# A minibinder against a Planktothricoides tetratricopeptide repeat protein

The binder covers a largely helical face of a tetratricopeptide repeat protein from Planktothricoides, where aromatic and aliphatic side chains form a hydrophobic patch bordered by glutamates and lysines. All structures and binding outcomes here are computed predictions, not assay results.

Target sequence: METFFWRGLIHYQNKNYPQAIEDFTQIIKQDANKGEAYYFRGSAYKKVGKPKLGNQDIKKAAELFPVENI

Starting binder: SAIKYILIQYIKRQVSNRIKIILRYRKKIKEAIKEAKKKKKKKKKKKKKKDDDDDDDDDEAEELVDELEDKLIEELIKNTIQKMQIVMKLD

In silico complex, binder last:
Amino acid sequence: METFFWRGLIHYQNKNYPQAIEDFTQIIKQDANKGEAYYFRGSAYKKVGKPKLGNQDIKKAAELFPVENI
Amino acid sequence: SAIKYILIQYIKRQVSNRIKIILRYRKKIKEAIKEAKKKKKKKKKKKKKKDDDDDDDDDEAEELVDELEDKLIEELIKNTIQKMQIVMKLD
């Protein structure tokens, strides 16, 4: 679980966006309420030219981080 | 060791907190762009039947927000990896 998170971030930093997407997807499969995984996967989707999938994931991340006011 | 575990959990919470801040800025920037476009249209008669123009405005705002957000994301990831590398060296 934690290994996929750190490996996904390293892949993202190295611009290996497909691999980052896979790592964050593994986190989501085990915990569908992990807003961080959706956020970074969404960002990676936008980098590979899939902005609609990216925006879906970022919208999900925003729902999972429910502090809206202030 | 227990110290490494605590520091790793702290780094993870800082990531979560930073994402919340970025998402808040993202929402505020999109609302500001929409309000600015609304003011331009309000100078003359409002349109109430044309919904398709809202779709174009949403796409344009989304792309602009994505561009501004890219640097914030890259800095977040870079700083997080650097902190983790320091923590992994602790003993």
């Amino acid at each position: 679980m934690e290994t996929f998170f750190w490996r996904g971030l390293i892949h993202y930093q190295n611009k290996n966006y497909p691999q980052a997407i896979e790592d964050f997807t593994q986190i989501i499969k085990q915990d569908a309420n992990k807003g961080e995984a959706y956020y970074f996967r969404g960002s990676a989707y936008k980098k590979v030219g899939k902005p609609k999938l990216g925006n879906q994931d970022i919208k999900k991340a925003a729902e999972l981080f429910p502090v809206e006011n202030i | 060791s227990a110290i490494k575990y605590i520091l790793i959990q702290y780094i993870k919470r800082q990531v979560s907190n930073r994402i919340k801040i970025i998402l808040r800025y993202r929402k505020k920037i999109k609302e500001a762009i929409k309000e600015a476009k609304k003011k331009k249209k309000k100078k003359k008669k409002k349109k109430k039947k044309k919904d398709d123009d809202d779709d174009d405005d949403d796409d344009e705002a989304e792309e602009l927000v994505d561009e501004l957000e890219d640097k914030l994301i890259e800095e977040l990831i870079k700083n997080t990896i650097q902190k983790m590398q320091i923590v992994m060296k602790l003993d």

The 91-residue binder meets this face with two helices. Each round applies mutations to the parent sequence, meaning the best design so far, and compares the two. Mutated residues always belong to the binder, and the partners they touch belong to the target.

## The hydrophobic patch and its rim

Round 1 combines Asp66→Asn, Leu76→Glu and Ile77→Phe on helix 2. In the parent, Asp66 forms a salt bridge with the target's Lys46, Leu76 rests on Phe40, and Ile77 touches Leu9, Tyr12 and Phe40. With these mutations, affinity will probably fall sharply. Asn66 hydrogen-bonds to Lys46, Glu76 has no stable partner, and Phe77 reaches only Phe40. Lost hydrophobic packing is a plausible cause.

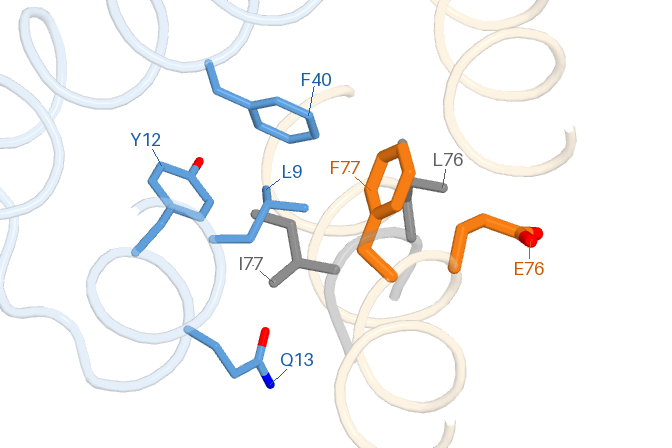
Ile77→Phe and Leu76→Glu beside the target's Leu9, Tyr12, Gln13 and Phe40, with old side chains gray, new ones orange and target residues blue. These views use one predicted model apiece and draw its polar contacts as dashes; the description keeps to bonds found in a majority of the models.

Round 2 tries Lys28→Met and Glu62→Arg. Lys28 grazes the target's Ile70, and Glu62 has no lasting contact. The pair is likely a wash. Neither new residue engages the target. The binder's Arg26 gains a hydrogen bond to Asn55 while Asp66 loses its salt bridge, so that bridge may be replaceable.

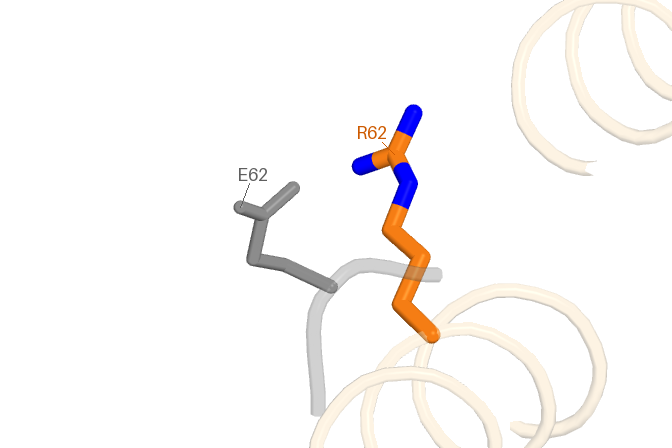
Glu62→Arg, with the old binder overlaid on the new pose and no target residue near enough to draw.

Round 3 makes Tyr10→Lys, Leu68→Ala and Ile77→Val. Of the old residues, only Ile77 holds the target, at Leu9, Tyr12 and Phe40. Relative to the parent sequence, the result is predicted to bind about equally well. Val77 keeps those partners and adds Gln13, while the other two positions stay unengaged. A smaller branched side chain apparently suffices.

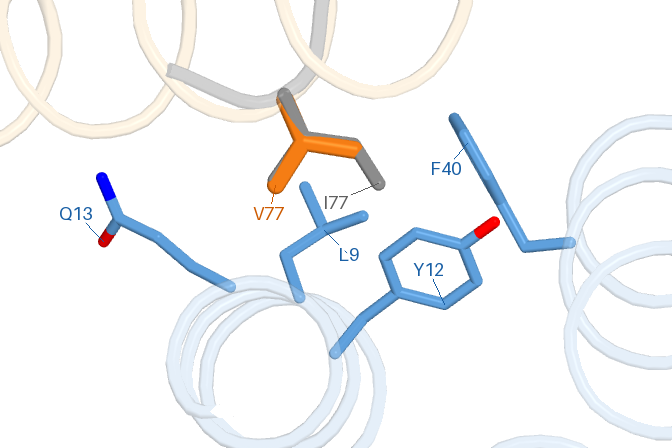
Ile77→Val with the target's Leu9, Tyr12, Gln13 and Phe40.

Round 4 pairs Ile19→Phe with Asp70→Asn. Ile19, on helix 1, nestles among the target's Glu36, Tyr39, Phe40 and Phe65, and Asp70 pairs with Lys47. These mutations yield a far looser binder in the prediction. The complex cannot be modelled reliably, so the new contacts are unknown. A ring may crowd the site at 19, but the lost charge could also contribute.

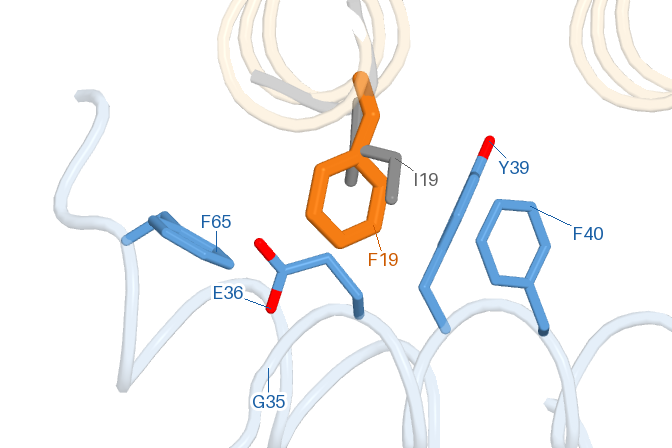
Ile19→Phe with the target's Gly35, Glu36, Tyr39, Phe40 and Phe65.

Round 5 introduces Ile73→Met, Ile77→Tyr and Ile81→Ala. Along the target, Ile73 touches Tyr12 and Tyr39, Ile77 touches Leu9, Tyr12 and Phe40, and Ile81 touches Leu9, Ile10 and Gln13. After these mutations, predicted affinity is much lower. Met73 lies against Tyr39, Ser43 and Ile58. Tyr77 keeps its partners and hydrogen-bonds to the Phe40 backbone, but Ala81 only brushes Trp6 and Gln13. Thinner packing at 81 may outweigh the added bond, and the ring at 77 may fit poorly.

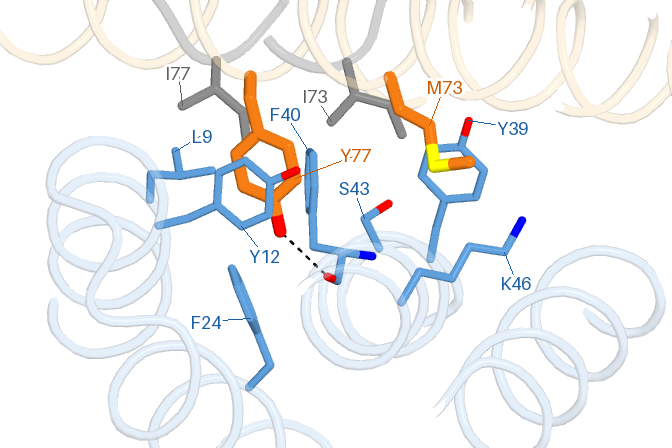
Ile77→Tyr and Ile73→Met with the target's Leu9, Tyr12, Phe24, Tyr39, Phe40, Ser43 and Lys46.

Round 6 tests Lys20→Arg, Asp56→Glu and Glu62→Asn. Lys20 leans on the target's Phe65, and the other two have no regular partner. The mutations leave the binder's modelled hold about as it was. Arg20 trades Phe65 for a salt bridge with the target's Glu68, while Glu56 and Asn62 remain free. Exposed ion pairs compete with water, which may explain why this one adds little.

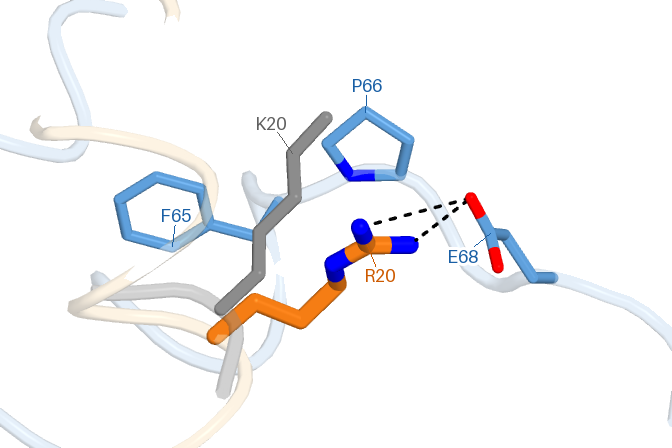
Lys20→Arg with the target's Phe65, Pro66 and Glu68.

Round 7 combines Leu23→Glu and Asp70→Asn. Leu23 covers the target's Tyr39, Ala62 and Phe65, and Asp70 bridges to Lys47. With both replaced, affinity will probably decrease. Glu23 retains only Tyr39, and Asn70 hardly reaches Lys47. The binder also loses Asp66's salt bridge and Glu69's hydrogen bond to Tyr39. A carboxylate likely suits this nonpolar spot poorly, though the polar losses may matter too.

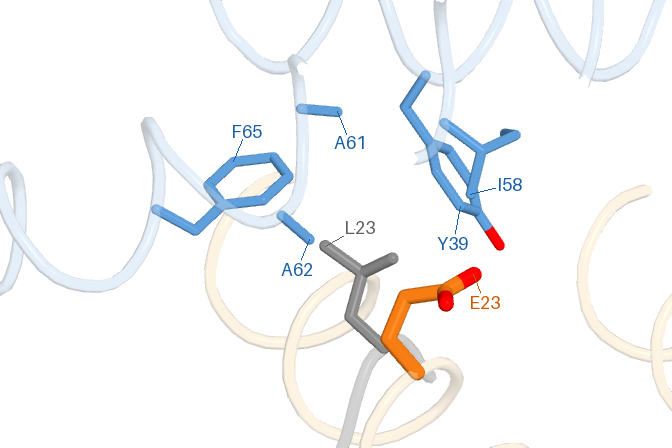
Leu23→Glu with the target's Tyr39, Ile58, Ala61, Ala62 and Phe65.

## Around the target's Tyr39 and Lys47

Round 8 makes Ile22→Leu and Glu62→Asn. Ile22 only skims the target's Tyr39, and Glu62 is unengaged. The pair is likely an improvement, and it becomes the parent sequence. Leu22 packs against Tyr39, Asn62 brushes the target's Asn55, and the binder's Glu69 gives up its hydrogen bond. Leucine branches farther from the backbone and may meet the ring better. Asn62 also appeared in the neutral round 6, which points toward Leu22 without isolating it.

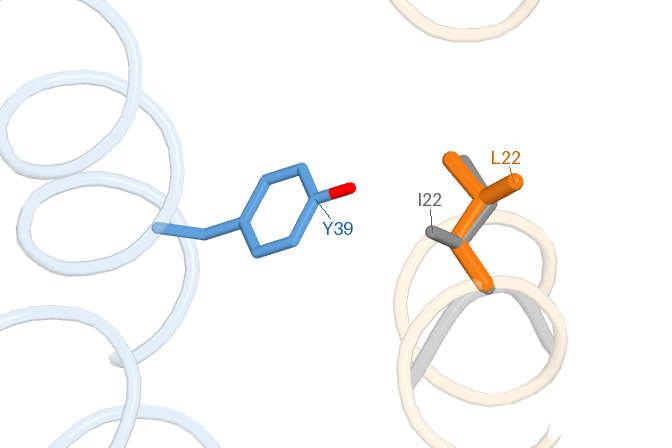
Ile22→Leu with the target's Tyr39.

Round 9 tries Leu22→Lys, Glu74→Lys and Ile81→Phe. Leu22 sits on the target's Tyr39, Glu74 pairs with Lys47, and Ile81 touches Leu9, Ile10 and Gln13. Relative to the parent, this is predicted to be a far poorer binder. Lys22 still meets Tyr39, and Phe81 covers Trp6, Leu9 and Ile10. Lys74, however, sits near the target's Lys15 and Lys47, so repulsion in place of a salt bridge is a likely contributor.

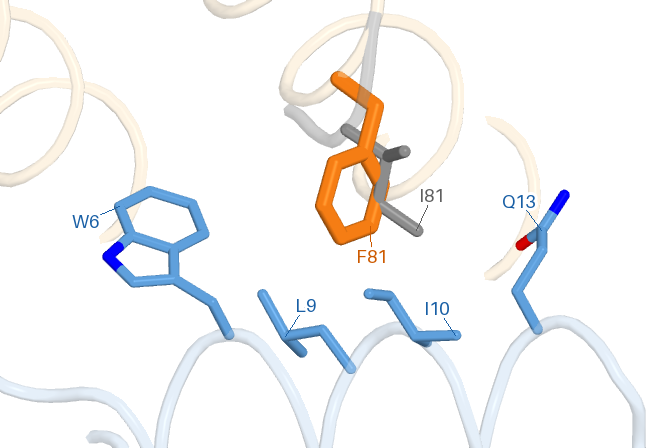
Ile81→Phe with the target's Trp6, Leu9, Ile10 and Gln13.

Round 10 pairs Leu22→Phe with Leu76→Lys, replacing the leucines on the target's Tyr39 and Phe40, respectively. The mutations yield a much looser binder in the model. Phe22 stays on Tyr39 and the binder's Glu69 regains its hydrogen bond, but Lys76 loses Phe40. As in round 1, a charge at 76 leaves that ring less covered, which may account for much of the drop.

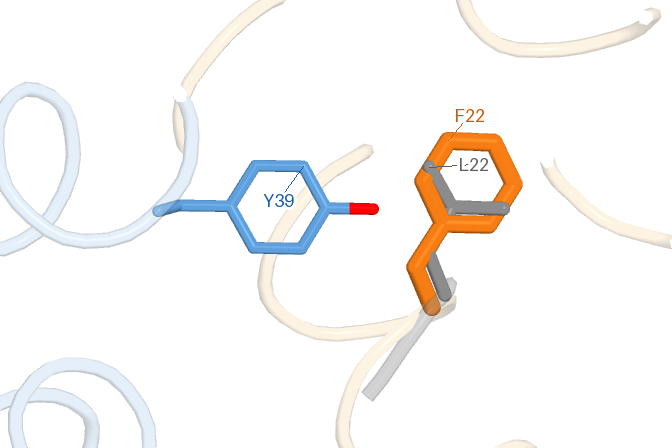
Leu22→Phe with the target's Tyr39.

Round 11 introduces Asp57→Ile, Asp70→Glu and Met84→His. Asp57 has no stable partner, Asp70 bridges to the target's Lys47, and Met84 lies on Trp6. After these mutations, predicted affinity is higher, and all three join the parent sequence. Glu70 keeps the bridge and also packs along Lys47, His84 stays on Trp6, and Ile57 remains off the target. The longer acid or the histidine ring could help, but their effects are not separated.

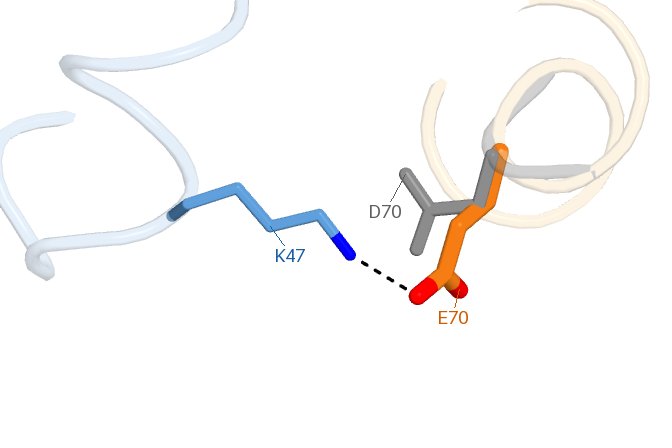
Asp70→Glu with the target's Lys47.

Round 12 tests Asp66→Asn and Ile73→Met. Asp66 now both packs and pairs with the target's Lys46, and Ile73 touches Tyr39. The mutations leave the computed hold looser. Asn66 lets go of Lys46, while Met73 spreads over Tyr12, Tyr39 and Phe40. The wider contact apparently does not offset the lost charge or the cost of ordering a flexible methionine.

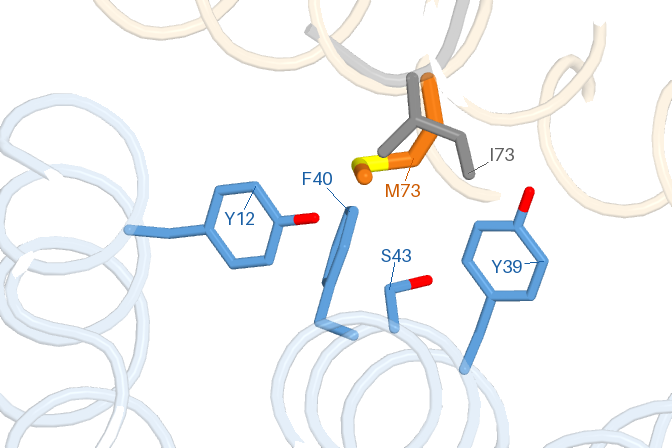
Ile73→Met with the target's Tyr12, Tyr39, Phe40 and Ser43.

## Along the two contact helices

Round 13 combines Lys12→Leu, Lys20→Arg and Ile77→Val. Lys12 lies on the target's Trp6 and pairs with Glu2, Lys20 touches Phe65, and Ile77 touches Leu9, Tyr12 and Phe40. With these mutations, affinity will probably stay put. Leu12 packs against Phe5 and Trp6, perhaps making up for the lost salt bridge. Arg20 remains on Phe65, and Val77 again adds Gln13.

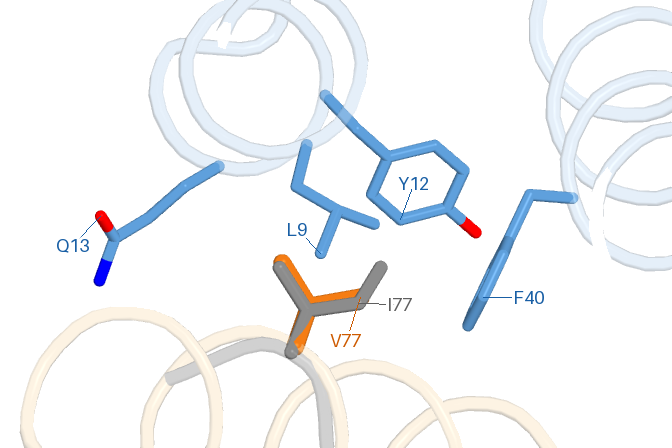
Ile77→Val with the target's Leu9, Tyr12, Gln13 and Phe40.

Round 14 makes Ile19→Met, Arg26→Leu and Asn62→Met. Ile19 occupies its site among the target's Glu36, Tyr39, Phe40 and Phe65. Arg26 rests on Ile58 near the like-charged Lys46, and Asn62 grazes Asn55. The set is likely a major setback. Met19 keeps the same partners, Leu26 only brushes Tyr39, and Met62 is unengaged. The binder's Leu23 also loses Ala62 and Asp66 loses Lys46, suggesting that this side of the interface loosens despite the removed repulsion.

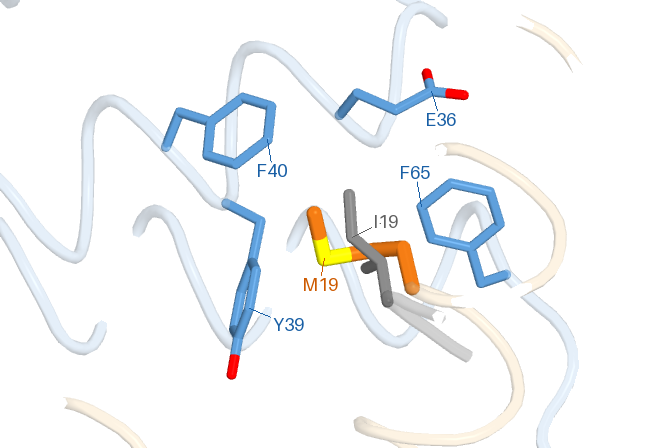
Ile19→Met with the target's Glu36, Tyr39, Phe40 and Phe65.

Round 15 pairs Ile73→Trp with Ile77→Phe. Ile73 touches the target's Tyr39, and Ile77 touches Leu9, Tyr12 and Phe40. Relative to the parent, the expected result is a much poorer binder. Trp73 moves to Tyr12, Gln13 and Phe40, and Phe77 keeps only Phe40. The binder's Leu76 leaves Phe40, and Glu74 loses its bridge to Lys47. The bulky rings probably displace helix 2.

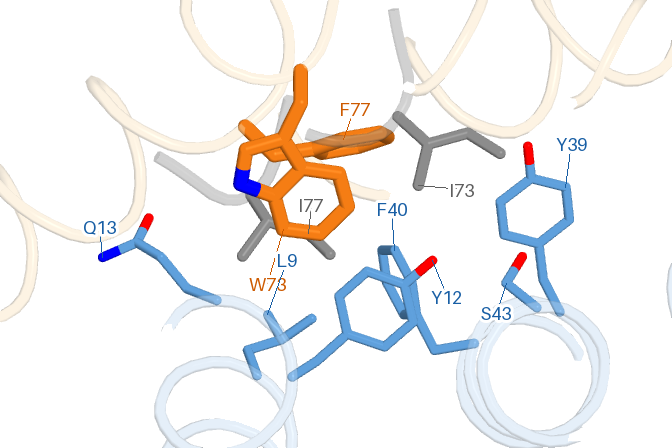
Ile73→Trp and Ile77→Phe with the target's Leu9, Tyr12, Gln13, Tyr39, Phe40 and Ser43.

Round 16 tries Ser16→His, Ile19→Pro and Arg24→Leu. Ser16 hydrogen-bonds to the target's Glu36 and touches Phe65, Ile19 sits in its largely aromatic site, and Arg24 skims Glu68. The mutations yield a far looser predicted complex. His16 keeps the hydrogen bond but leaves Phe65, Pro19 retains its neighbors, and Leu24 meets Val67. The contacts explain little. Proline lacks a backbone hydrogen-bond donor and may distort helix 1.

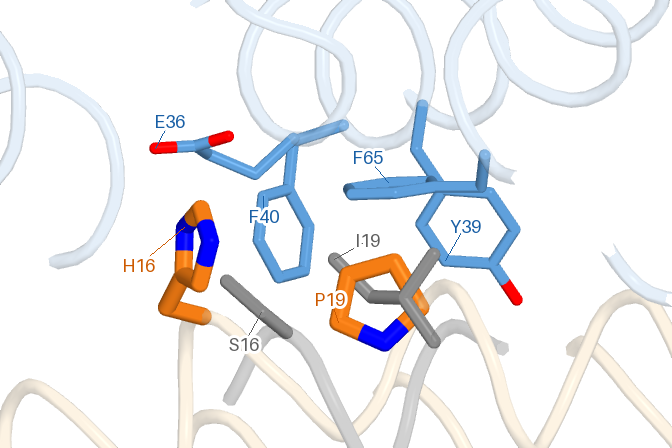
Ile19→Pro and Ser16→His with the target's Glu36, Tyr39, Phe40 and Phe65.

Round 17 introduces Lys20→Arg, Asp55→Glu and Ile77→Val. Lys20 leans on the target's Phe65, Asp55 is free, and Ile77 touches Leu9, Tyr12 and Phe40. After these mutations, modelled affinity is about the same. Arg20 and Val77 keep those partners, Val77 adds Gln13, and Glu55 stays unengaged. Each swap preserves the side chain's chemistry, which likely explains the tolerance.

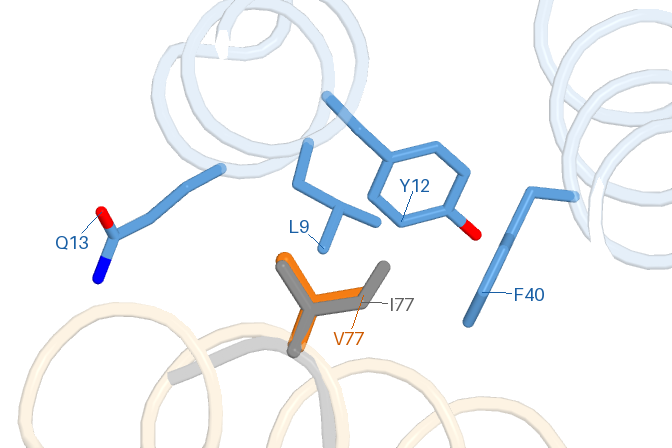
Ile77→Val with the target's Leu9, Tyr12, Gln13 and Phe40.

Round 18 tests Glu70→Asp and Ile81→Val. Glu70 packs and pairs with the target's Lys47, and Ile81 touches Leu9, Ile10 and Gln13. The mutations leave the predicted hold essentially unchanged. Asp70 keeps the salt bridge, and Val81 keeps Leu9 and Ile10. Elsewhere, the binder's Asp59 pairs with Lys52, Ile73 meets Ser43, and Ile77 picks up Gln13. Either acid seems workable at 70, which casts doubt on Glu70 as the source of round 11's gain.

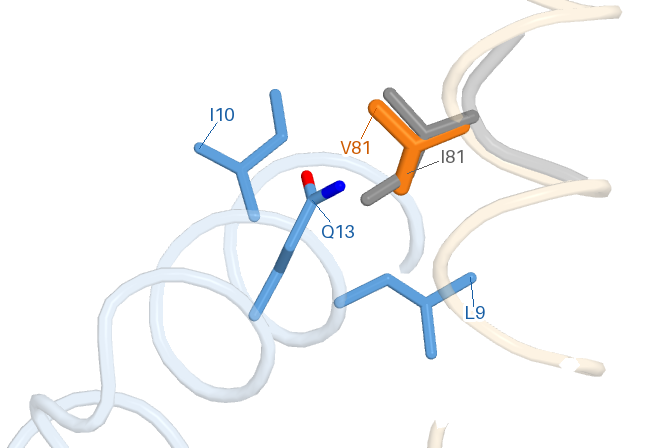
Ile81→Val with the target's Leu9, Ile10 and Gln13.

Round 19 combines Ile8→Asn and Glu69→Lys. Ile8 lightly touches the target's Glu2 and Trp6, and Glu69 grazes Tyr39. With these mutations, affinity will probably decrease. Asn8 packs on Trp6, and Lys69 has no lasting partner. These small shifts do not explain the drop, although added positive charge may be unwelcome opposite the target's lysines.

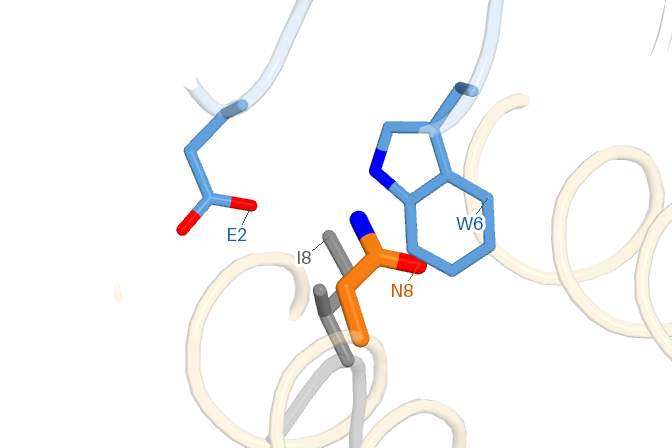
Ile8→Asn with the target's Glu2 and Trp6.

## The interface as a whole

The best design is the one from round 11, carrying Ile22→Leu, Asp57→Ile, Glu62→Asn, Asp70→Glu and Met84→His. It is predicted to bind better than the starting design, and its interface is modelled with confidence.

Final binder: SAIKYILIQYIKRQVSNRIKILLRYRKKIKEAIKEAKKKKKKKKKKKKKKDDDDDDIDDEANELVDELEEKLIEELIKNTIQKHQIVMKLD

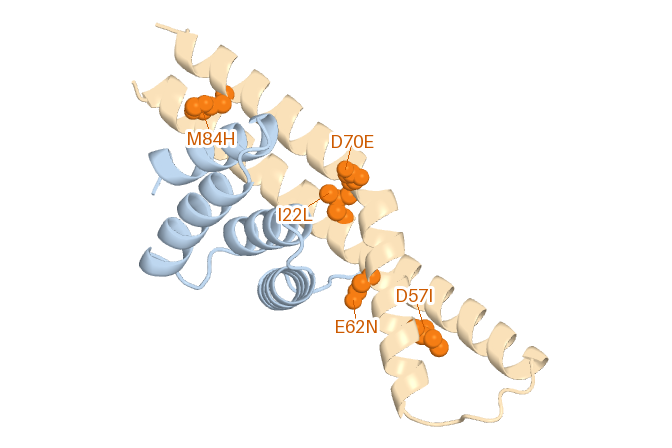
The final complex, with the target pale blue, the binder pale orange and side chains that differ from the start as orange spheres.

The predictions favor medium-sized aliphatic side chains against this target's aromatic patch. On binder helix 1, Ile19, Leu22 and Leu23 cover the area around the target's Tyr39, Phe40 and Phe65. On helix 2, Ile73, Leu76, Ile77 and Ile81 extend that cover from Tyr39 and Phe40 to Leu9, Ile10 and Tyr12, with His84 on Trp6. Valine is tolerated at 77 and 81.

At the rim, the predictions favor acids at binder positions 66, 70 and 74, facing the target's Lys46 and Lys47. Position 12 accepts lysine or leucine, and position 20 lysine or arginine. Because mutations come in groups, the warnings are inferences: avoid large rings at 19, 73 and 77, methionine at 19 and 73, proline at 19, alanine at 81, charges at 23 and 76, and lysine at 69 and 74.